Client: My starting design is an antibody Fv against a DRBM domain-containing protein from Tulasnella sp. JGI-2019a. How does it sit?

Target: MPQADGFIQLIIPLTLLVTQPRWFTQVHNFAKRRWIDIHVVNVPEGPRHAEVWTSTIIIRDVRTDALVQCAGSMHSATGATKRSAQDAASYLALVALGVTQ

Starting design: VH: EVQLVESGGGLVQPGGSLRLSCAASGFTISSYGMHWVRQAPGKGLEWVAATWGGPGYITYADSVKGRFTISADTSKNTAYLQMNSLRAEDTAVYYCARSSPRILHALEYWGQGTLVTVSS VL: DIQMTQSPSSLSASVGDRVTITCRASQSINNNLAWYQQKPGKAPKLLIYSASSLQSGVPSRFSGSRSGTDFTLTISSLQPEDFATYYCQQAYKYTTFGQGTKVEIK

A model of the two together, with the target as the first chain:
Amino acid sequence: MPQADGFIQLIIPLTLLVTQPRWFTQVHNFAKRRWIDIHVVNVPEGPRHAEVWTSTIIIRDVRTDALVQCAGSMHSATGATKRSAQDAASYLALVALGVTQ
Amino acid sequence: EVQLVESGGGLVQPGGSLRLSCAASGFTISSYGMHWVRQAPGKGLEWVAATWGGPGYITYADSVKGRFTISADTSKNTAYLQMNSLRAEDTAVYYCARSSPRILHALEYWGQGTLVTVSS
Amino acid sequence: DIQMTQSPSSLSASVGDRVTITCRASQSINNNLAWYQQKPGKAPKLLIYSASSLQSGVPSRFSGSRSGTDFTLTISSLQPEDFATYYCQQAYKYTTFGQGTKVEIK
């Protein structure tokens, strides 16, 4: 594999990117499996035609002692849409849970 | 202009109850975090409780769990703190404050505070 | 629970001095830290949010920084209006304030 990670990103086909789970879908699946308990808050700000969204994923509880420091933690991110803000906040939550880098 | 005005403080006996109000203007409280923070005379700031925007995530400091209830009435744009089973250590100035997720829940706006004195 | 250990508890300084106040979190809180100024009889005022972002209307002599779980508020050149008590606040897991740092005139 070449050292240029940006080169790999450039050759990844659009259909492969679309079929990968979104970060929010992974957080939702963890909650559905009852591995975590979450709350999601989404807040738009600014004029309607140029809204900035902020999403917060709150990890209310976790089912494993190894992650007890994540219980009660809040993970916030902004985006041009609610969906993009949620995905960014979900990424931060998954990093805190040790699921991704 | 964002404003927060607390009211409802006063003198109460131990074991008594009091309800504080925080009237908000310049924004809709359902979109933001609404917090109560207290400060005993000559002491530092102690966070008490918050209600967050949306479907109602509510958190309490351990020192007040089971005795205090935070709530909001969106039709009056007002947050409340119902304080029951009051103790002398609850004596403080109680501030209402607003947070938002965009600034990682920093407390951007504060009211003037209302004094609660719990004394025999 | 996350404890915020603030130091020093008080300091004396002269106008023009560089002042540094620190907070240490008992666990990682990412950048979820804010700094407040409070003068006697007044509500606190937000200075810094997200560890290092300057709140609108706050003079640029105030700055915040982070190294791991250690956070620093710096006043580059102390002014007469800066004599006050300063608090840090984490908002990563619930909310916790440091115990405060009183900055007094020397």

Consultant: Every structure and binding change here is a computed prediction, with no lab measurement behind it. Numbering is sequential along each chain; binder residues carry VH or VL, and the rest are the target's.

The Fv lies mainly across beta strands. VH Tyr32 hydrogen-bonds to Glu45, and VH Arg102 forms a salt bridge with it. VH Trp52 and VH His105 rest against Met74, whose backbone hydrogen-bonds to that of VL Tyr92. VH Tyr57 covers His39, Ile58 and Arg60, while VL Lys93 reaches Ala71 and Gly72.

Client: VH Ser31 grazes Val43, and VL Ala91 grazes Met74. Is the variant with VH S31N and VL A91G predicted to bind more strongly?

Consultant: Yes, it appears to, and becomes the incumbent, the design to beat. VH Asn31 settles against Val43, while VL Gly91 still only skims Met74. The longer asparagine may fill a gap, though either swap could be responsible.

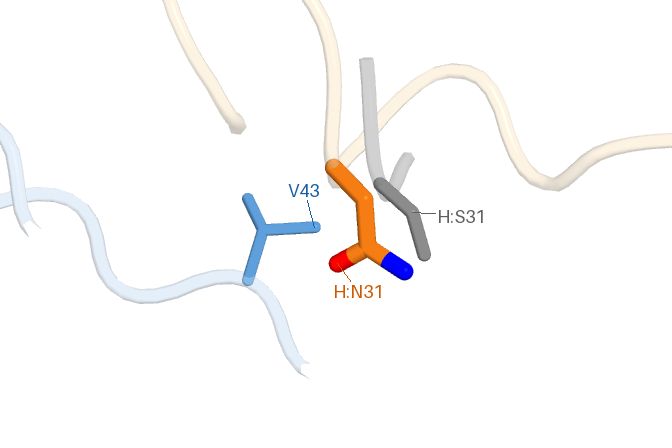
VH S31N beside Val43, with the old side chain gray, the new one orange and target residues blue. Only one of the repeated predictions is pictured each time, with dashes for its possible hydrogen bonds; the text goes by what most predictions agree on, which may be fewer bonds.

Client: VH Asn31 now meets Val43, and VH Glu108 has no steady contact. How would VH N31S with VH E108D fare?

Consultant: Likely worse than the incumbent. VH Ser31 still reaches Val43 and VH Asp108 makes no lasting contact, but VH Tyr32 loses its contact with Val43. Asparagine may help seat this loop, although the second swap clouds that inference.

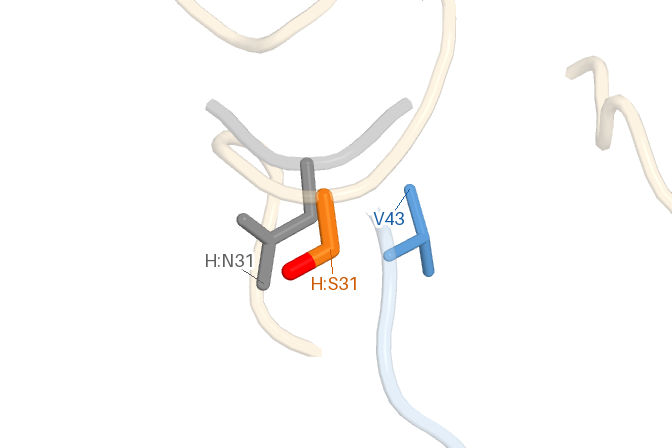
VH N31S beside Val43.

Client: VH Tyr57 lies against His39, Ile58 and Arg60, and VH Ser100 brushes Glu45. How would VH Y57W with VH S100R change the interaction?

Consultant: It is predicted to weaken it greatly, leaving no reliable placement from which to read contacts. Both swaps add bulk, so crowding is plausible despite arginine's attraction to glutamate.

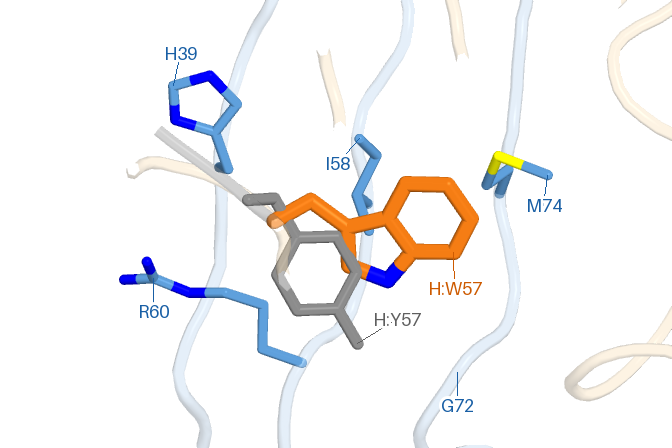
VH Y57W with His39, Ile58, Arg60, Gly72 and Met74.

Client: Should I prioritize VH S100A with VH P101G? The serine brushes Glu45, and the proline rests on Thr54.

Consultant: No, predicted binding falls sharply. VH Ala100 has no stable contact. The backbones of VH Gly101 and VH Arg102 hydrogen-bond to Thr54, but VH His105 loses its bond to Ser76 and VL Lys93 its packing against Ala71. Trading rigid proline for flexible glycine may let CDR-H3 rearrange unfavorably.

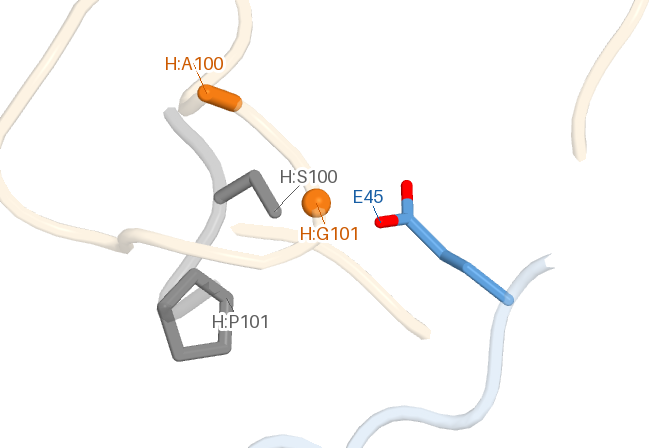
VH P101G and VH S100A near Glu45, with the old binder laid onto the new pose.

Client: Neither VH Ser99 nor VL Thr95 touches the target consistently. Is the variant with VH S99D and VL T95S predicted to bind more strongly?

Consultant: Yes, it appears stronger, and both swaps carry forward. VH Asp99 just reaches Met74, VL Ser95 makes no steady contact, and VH Tyr57 loses His39. These contacts don't explain the gain.

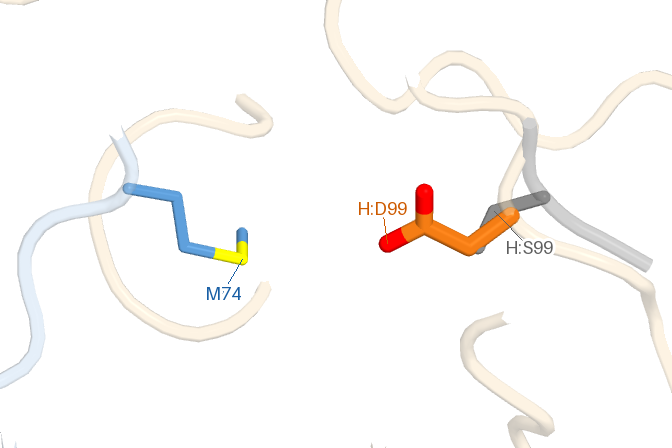
VH S99D near Met74.

Client: VH Asp99 skims Met74, and VH Leu104 skims Ser76. How would the binder fare with VH D99K and VH L104P?

Consultant: Likely far worse, with no dependable binding arrangement. One swap reverses a charge and the other restricts the backbone; either could distort CDR-H3.

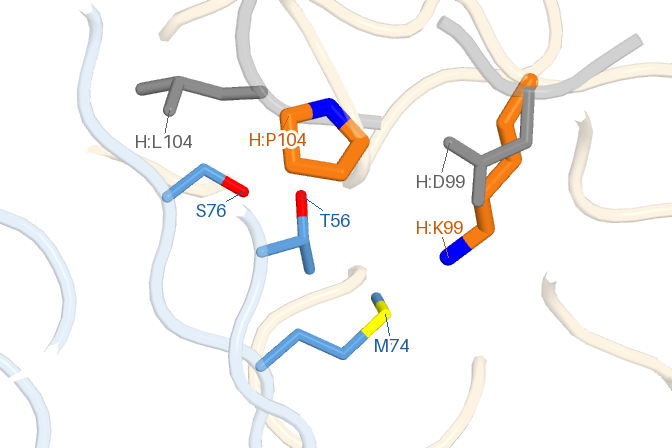
VH L104P and VH D99K with Thr56, Met74 and Ser76.

Client: VH Gly56 hydrogen-bonds to Arg60 through its backbone, and VH Ser100 now has no steady contact. What would VH G56A with VH S100T do?

Consultant: They are predicted to strengthen the interaction, giving a new incumbent. VH Ala56 keeps the Arg60 bond and adds contact with His39. VH Tyr57 gains Gly72 and VH Leu104 settles against Ser76. Alanine's methyl may fill a small space, though VH Thr100, still without steady contact, could help by shaping its loop.

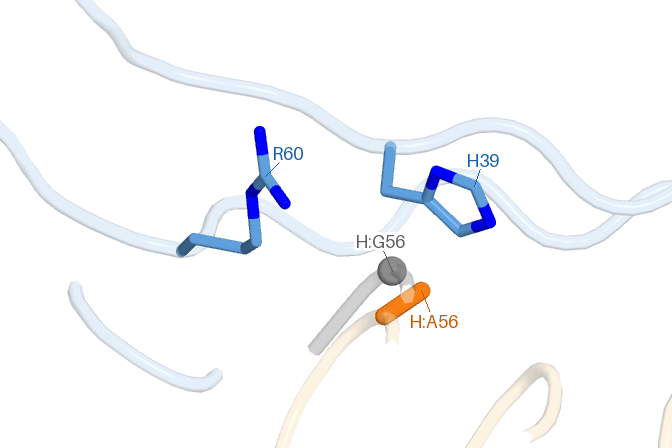
VH G56A with His39 and Arg60.

Client: Should I prioritize VH A56D with VL Y94G? The alanine touches His39 and bonds to Arg60; the tyrosine brushes Ala71 and Gly72.

Consultant: No particular reason; predicted binding is about the same, so the incumbent stays. VH Asp56 keeps His39 but loses the Arg60 bond, VL Gly94 skims Gly72 and Met74, and VH Tyr57 loses Gly72. The VL ring seems dispensable, unless the swaps offset each other.

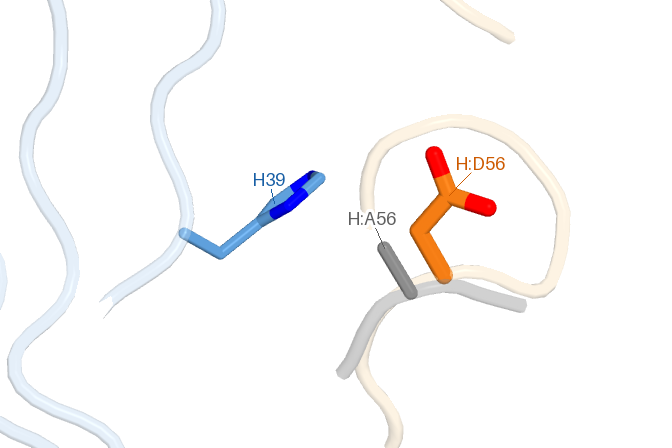
VH A56D beside His39.

Client: VH Leu104 rests against Ser76, and VL Gly91 grazes Met74. Is the variant with VH L104K and VL G91P predicted to bind more strongly?

Consultant: No, it appears much weaker, and its placement is uncertain. Lysine may bring an unpartnered charge into the interface, or proline may bend CDR-L3 just before VL Tyr92.

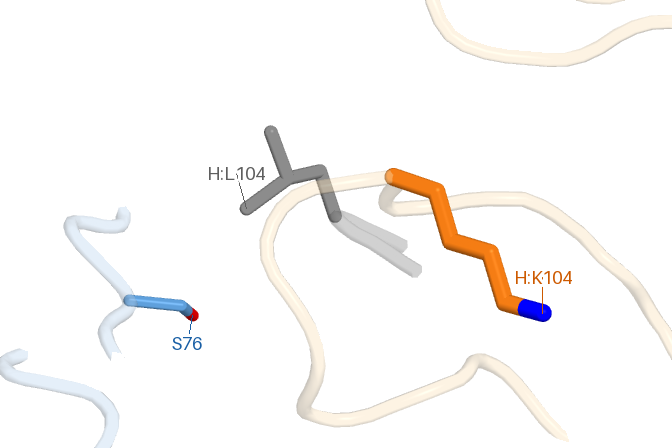
VH L104K beside Ser76.

Client: VL Lys93 hydrogen-bonds to Ala71's backbone and lies against Gly72. How would VL K93I fare alongside VH A56D, at the His39 and Arg60 contact?

Consultant: Likely far worse, with no trustworthy docking. VH A56D is tolerated in its other pairing, so suspicion falls on VL K93I: isoleucine's side chain cannot donate a hydrogen bond.

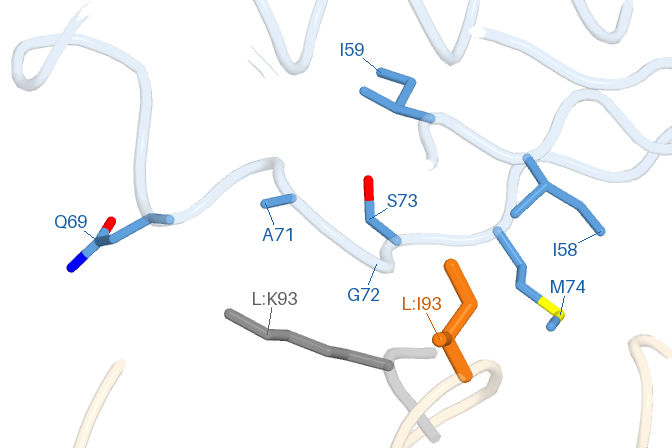
VL K93I laid onto the incumbent's pose, with Ile58, Ile59, Gln69, Ala71, Gly72, Ser73 and Met74.

Client: VH Asn31 meets Val43, and VH Trp52 covers Ile58 and Met74. How would VH N31Q with VH W52R change the interaction?

Consultant: It would likely weaken it severely, and no convincing complex emerges. Replacing a broad aromatic ring with a charged chain probably suits those greasy residues poorly, although the longer glutamine could contribute.

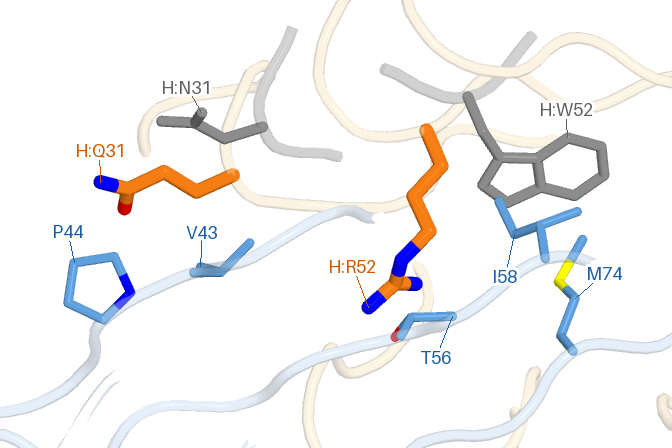
VH W52R and VH N31Q with Val43, Pro44, Thr56, Ile58 and Met74.

Client: Should I prioritize VH Y57W with VL K93R? The tyrosine spans Ile58, Arg60 and Gly72; the lysine touches Gly72 and bonds to Ala71.

Consultant: No, predicted binding falls. VH Trp57 keeps Ile58 and Arg60 but loses Gly72. VL Arg93 merely brushes Ala71, without the hydrogen bond, and VH Leu104 slips off Ser76. Both swaps preserve the general chemistry, so shape probably matters here too.

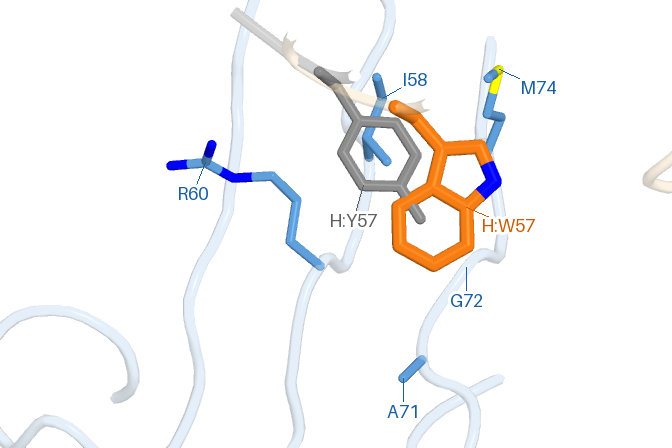
VH Y57W with Ile58, Arg60, Ala71, Gly72 and Met74.

Client: VH Leu104 touches Ser76, while VL Tyr92 lies along Ser73 and His75 and pairs backbones with Met74. Is the variant with VH L104R and VL Y92T predicted to bind more strongly?

Consultant: No, it appears far weaker. VH Arg104 contacts Met74 and bonds to its backbone, and VH Pro101 gains Thr54 and Ser76. But VL Thr92 disengages, the Glu45 hydrogen bond and salt bridge vanish, and VH His105 loses its Ser76 bond. The binder seems to shift, trading established anchors for poorer contacts.

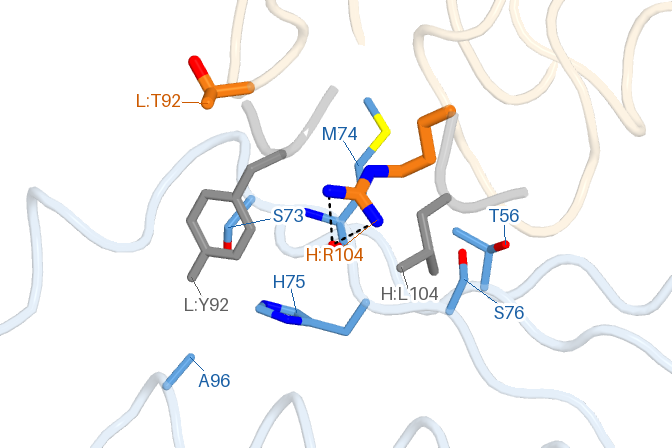
VL Y92T and VH L104R with Thr56, Ser73, Met74, His75, Ser76 and Ala96.

Client: VH Tyr57 spans Ile58, Arg60 and Gly72, and VL Asn32 grazes Met74. How would VH Y57M with VL N32D fare?

Consultant: Likely much worse. VH Met57 holds only Ile58, and VL Asp32 still skims Met74. VH Pro101 gains Val43 and Thr54, and VH His105 bonds to Thr56, but VH Asn31 loses Val43 and VH Trp52 loses Ile58. Methionine may be too narrow to replace the ring, and the added charge may also cost something.

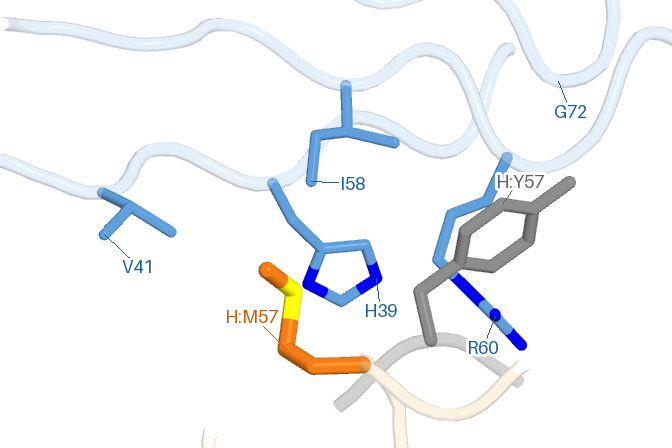
VH Y57M with His39, Val41, Ile58, Arg60 and Gly72.

Client: VH Ala56 contacts His39 and Arg60, and VL Tyr92 lines Ser73 through His75. What would VH A56D with VL Y92L do?

Consultant: They are expected to weaken binding greatly, leaving the pose unresolved. Since VH A56D can be tolerated, VL Y92L is the likelier cause. Tyrosine's flat ring may support the backbone pairing in a way leucine cannot.

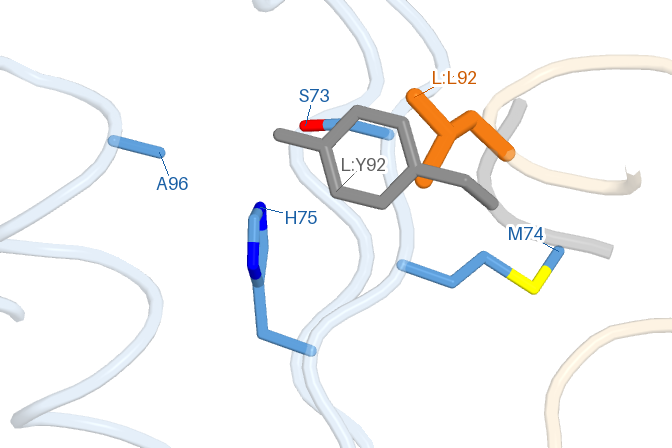
VL Y92L laid onto the incumbent's pose, with Ser73, Met74, His75 and Ala96.

Client: Should I prioritize VH W52L with VH Y57G? The tryptophan covers Ile58 and Met74, and the tyrosine Ile58, Arg60 and Gly72.

Consultant: No, predicted binding drops steeply, with no credible placement. Removing both rings probably strips away much of CDR-H2's packing surface.

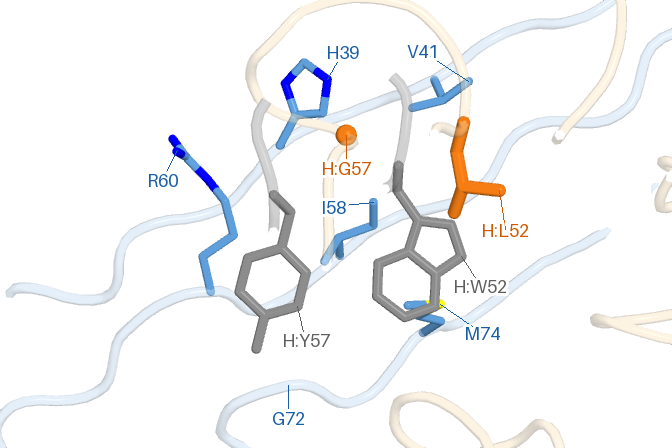
VH W52L and VH Y57G with His39, Val41, Ile58, Arg60, Gly72 and Met74.

Client: Which design comes out best overall?

Consultant: The one carrying VH S31N, G56A, S99D and S100T with VL A91G and T95S. It is predicted to bind far better than the start, with a confidently modelled interface.

Final design: VH: EVQLVESGGGLVQPGGSLRLSCAASGFTISNYGMHWVRQAPGKGLEWVAATWGGPAYITYADSVKGRFTISADTSKNTAYLQMNSLRAEDTAVYYCARDTPRILHALEYWGQGTLVTVSS VL: DIQMTQSPSSLSASVGDRVTITCRASQSINNNLAWYQQKPGKAPKLLIYSASSLQSGVPSRFSGSRSGTDFTLTISSLQPEDFATYYCQQGYKYSTFGQGTKVEIK

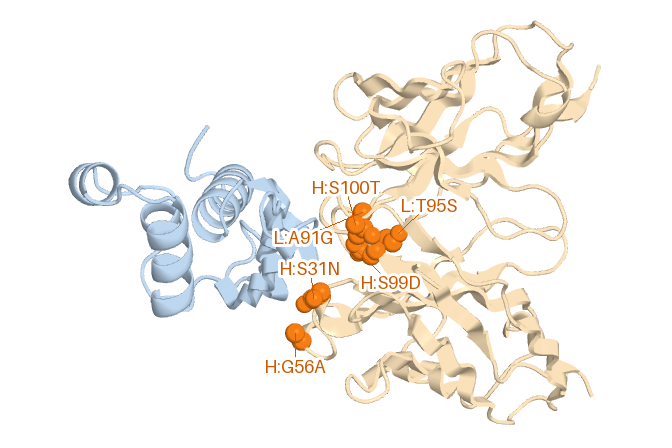
The whole final complex, target pale blue and binder pale orange, with side chains that differ from the start as orange spheres.

Client: So what does this target want from a binder?

Consultant: The predictions favor aromatic rings along its strands: VH Trp52 over Ile58 and Met74, VH Tyr57 across Ile58, Arg60 and Gly72, and VL Tyr92 along Ser73 and His75, pairing backbones with Met74. They favor polar anchors too: VH Tyr32 and VH Arg102 at Glu45, VH His105 at Ser76, and VL Lys93 at Ala71's backbone. Modest side chains complete the fit, with VH Asn31 at Val43, VH Ala56 at His39 and VH Leu104 at Ser76.

They disfavor replacing those rings or VL Lys93, even with similar residues, putting positive charge at VH 104, and adding or removing proline in the CDR3 loops. Because the swaps come in pairs, these preferences for individual positions remain inferences.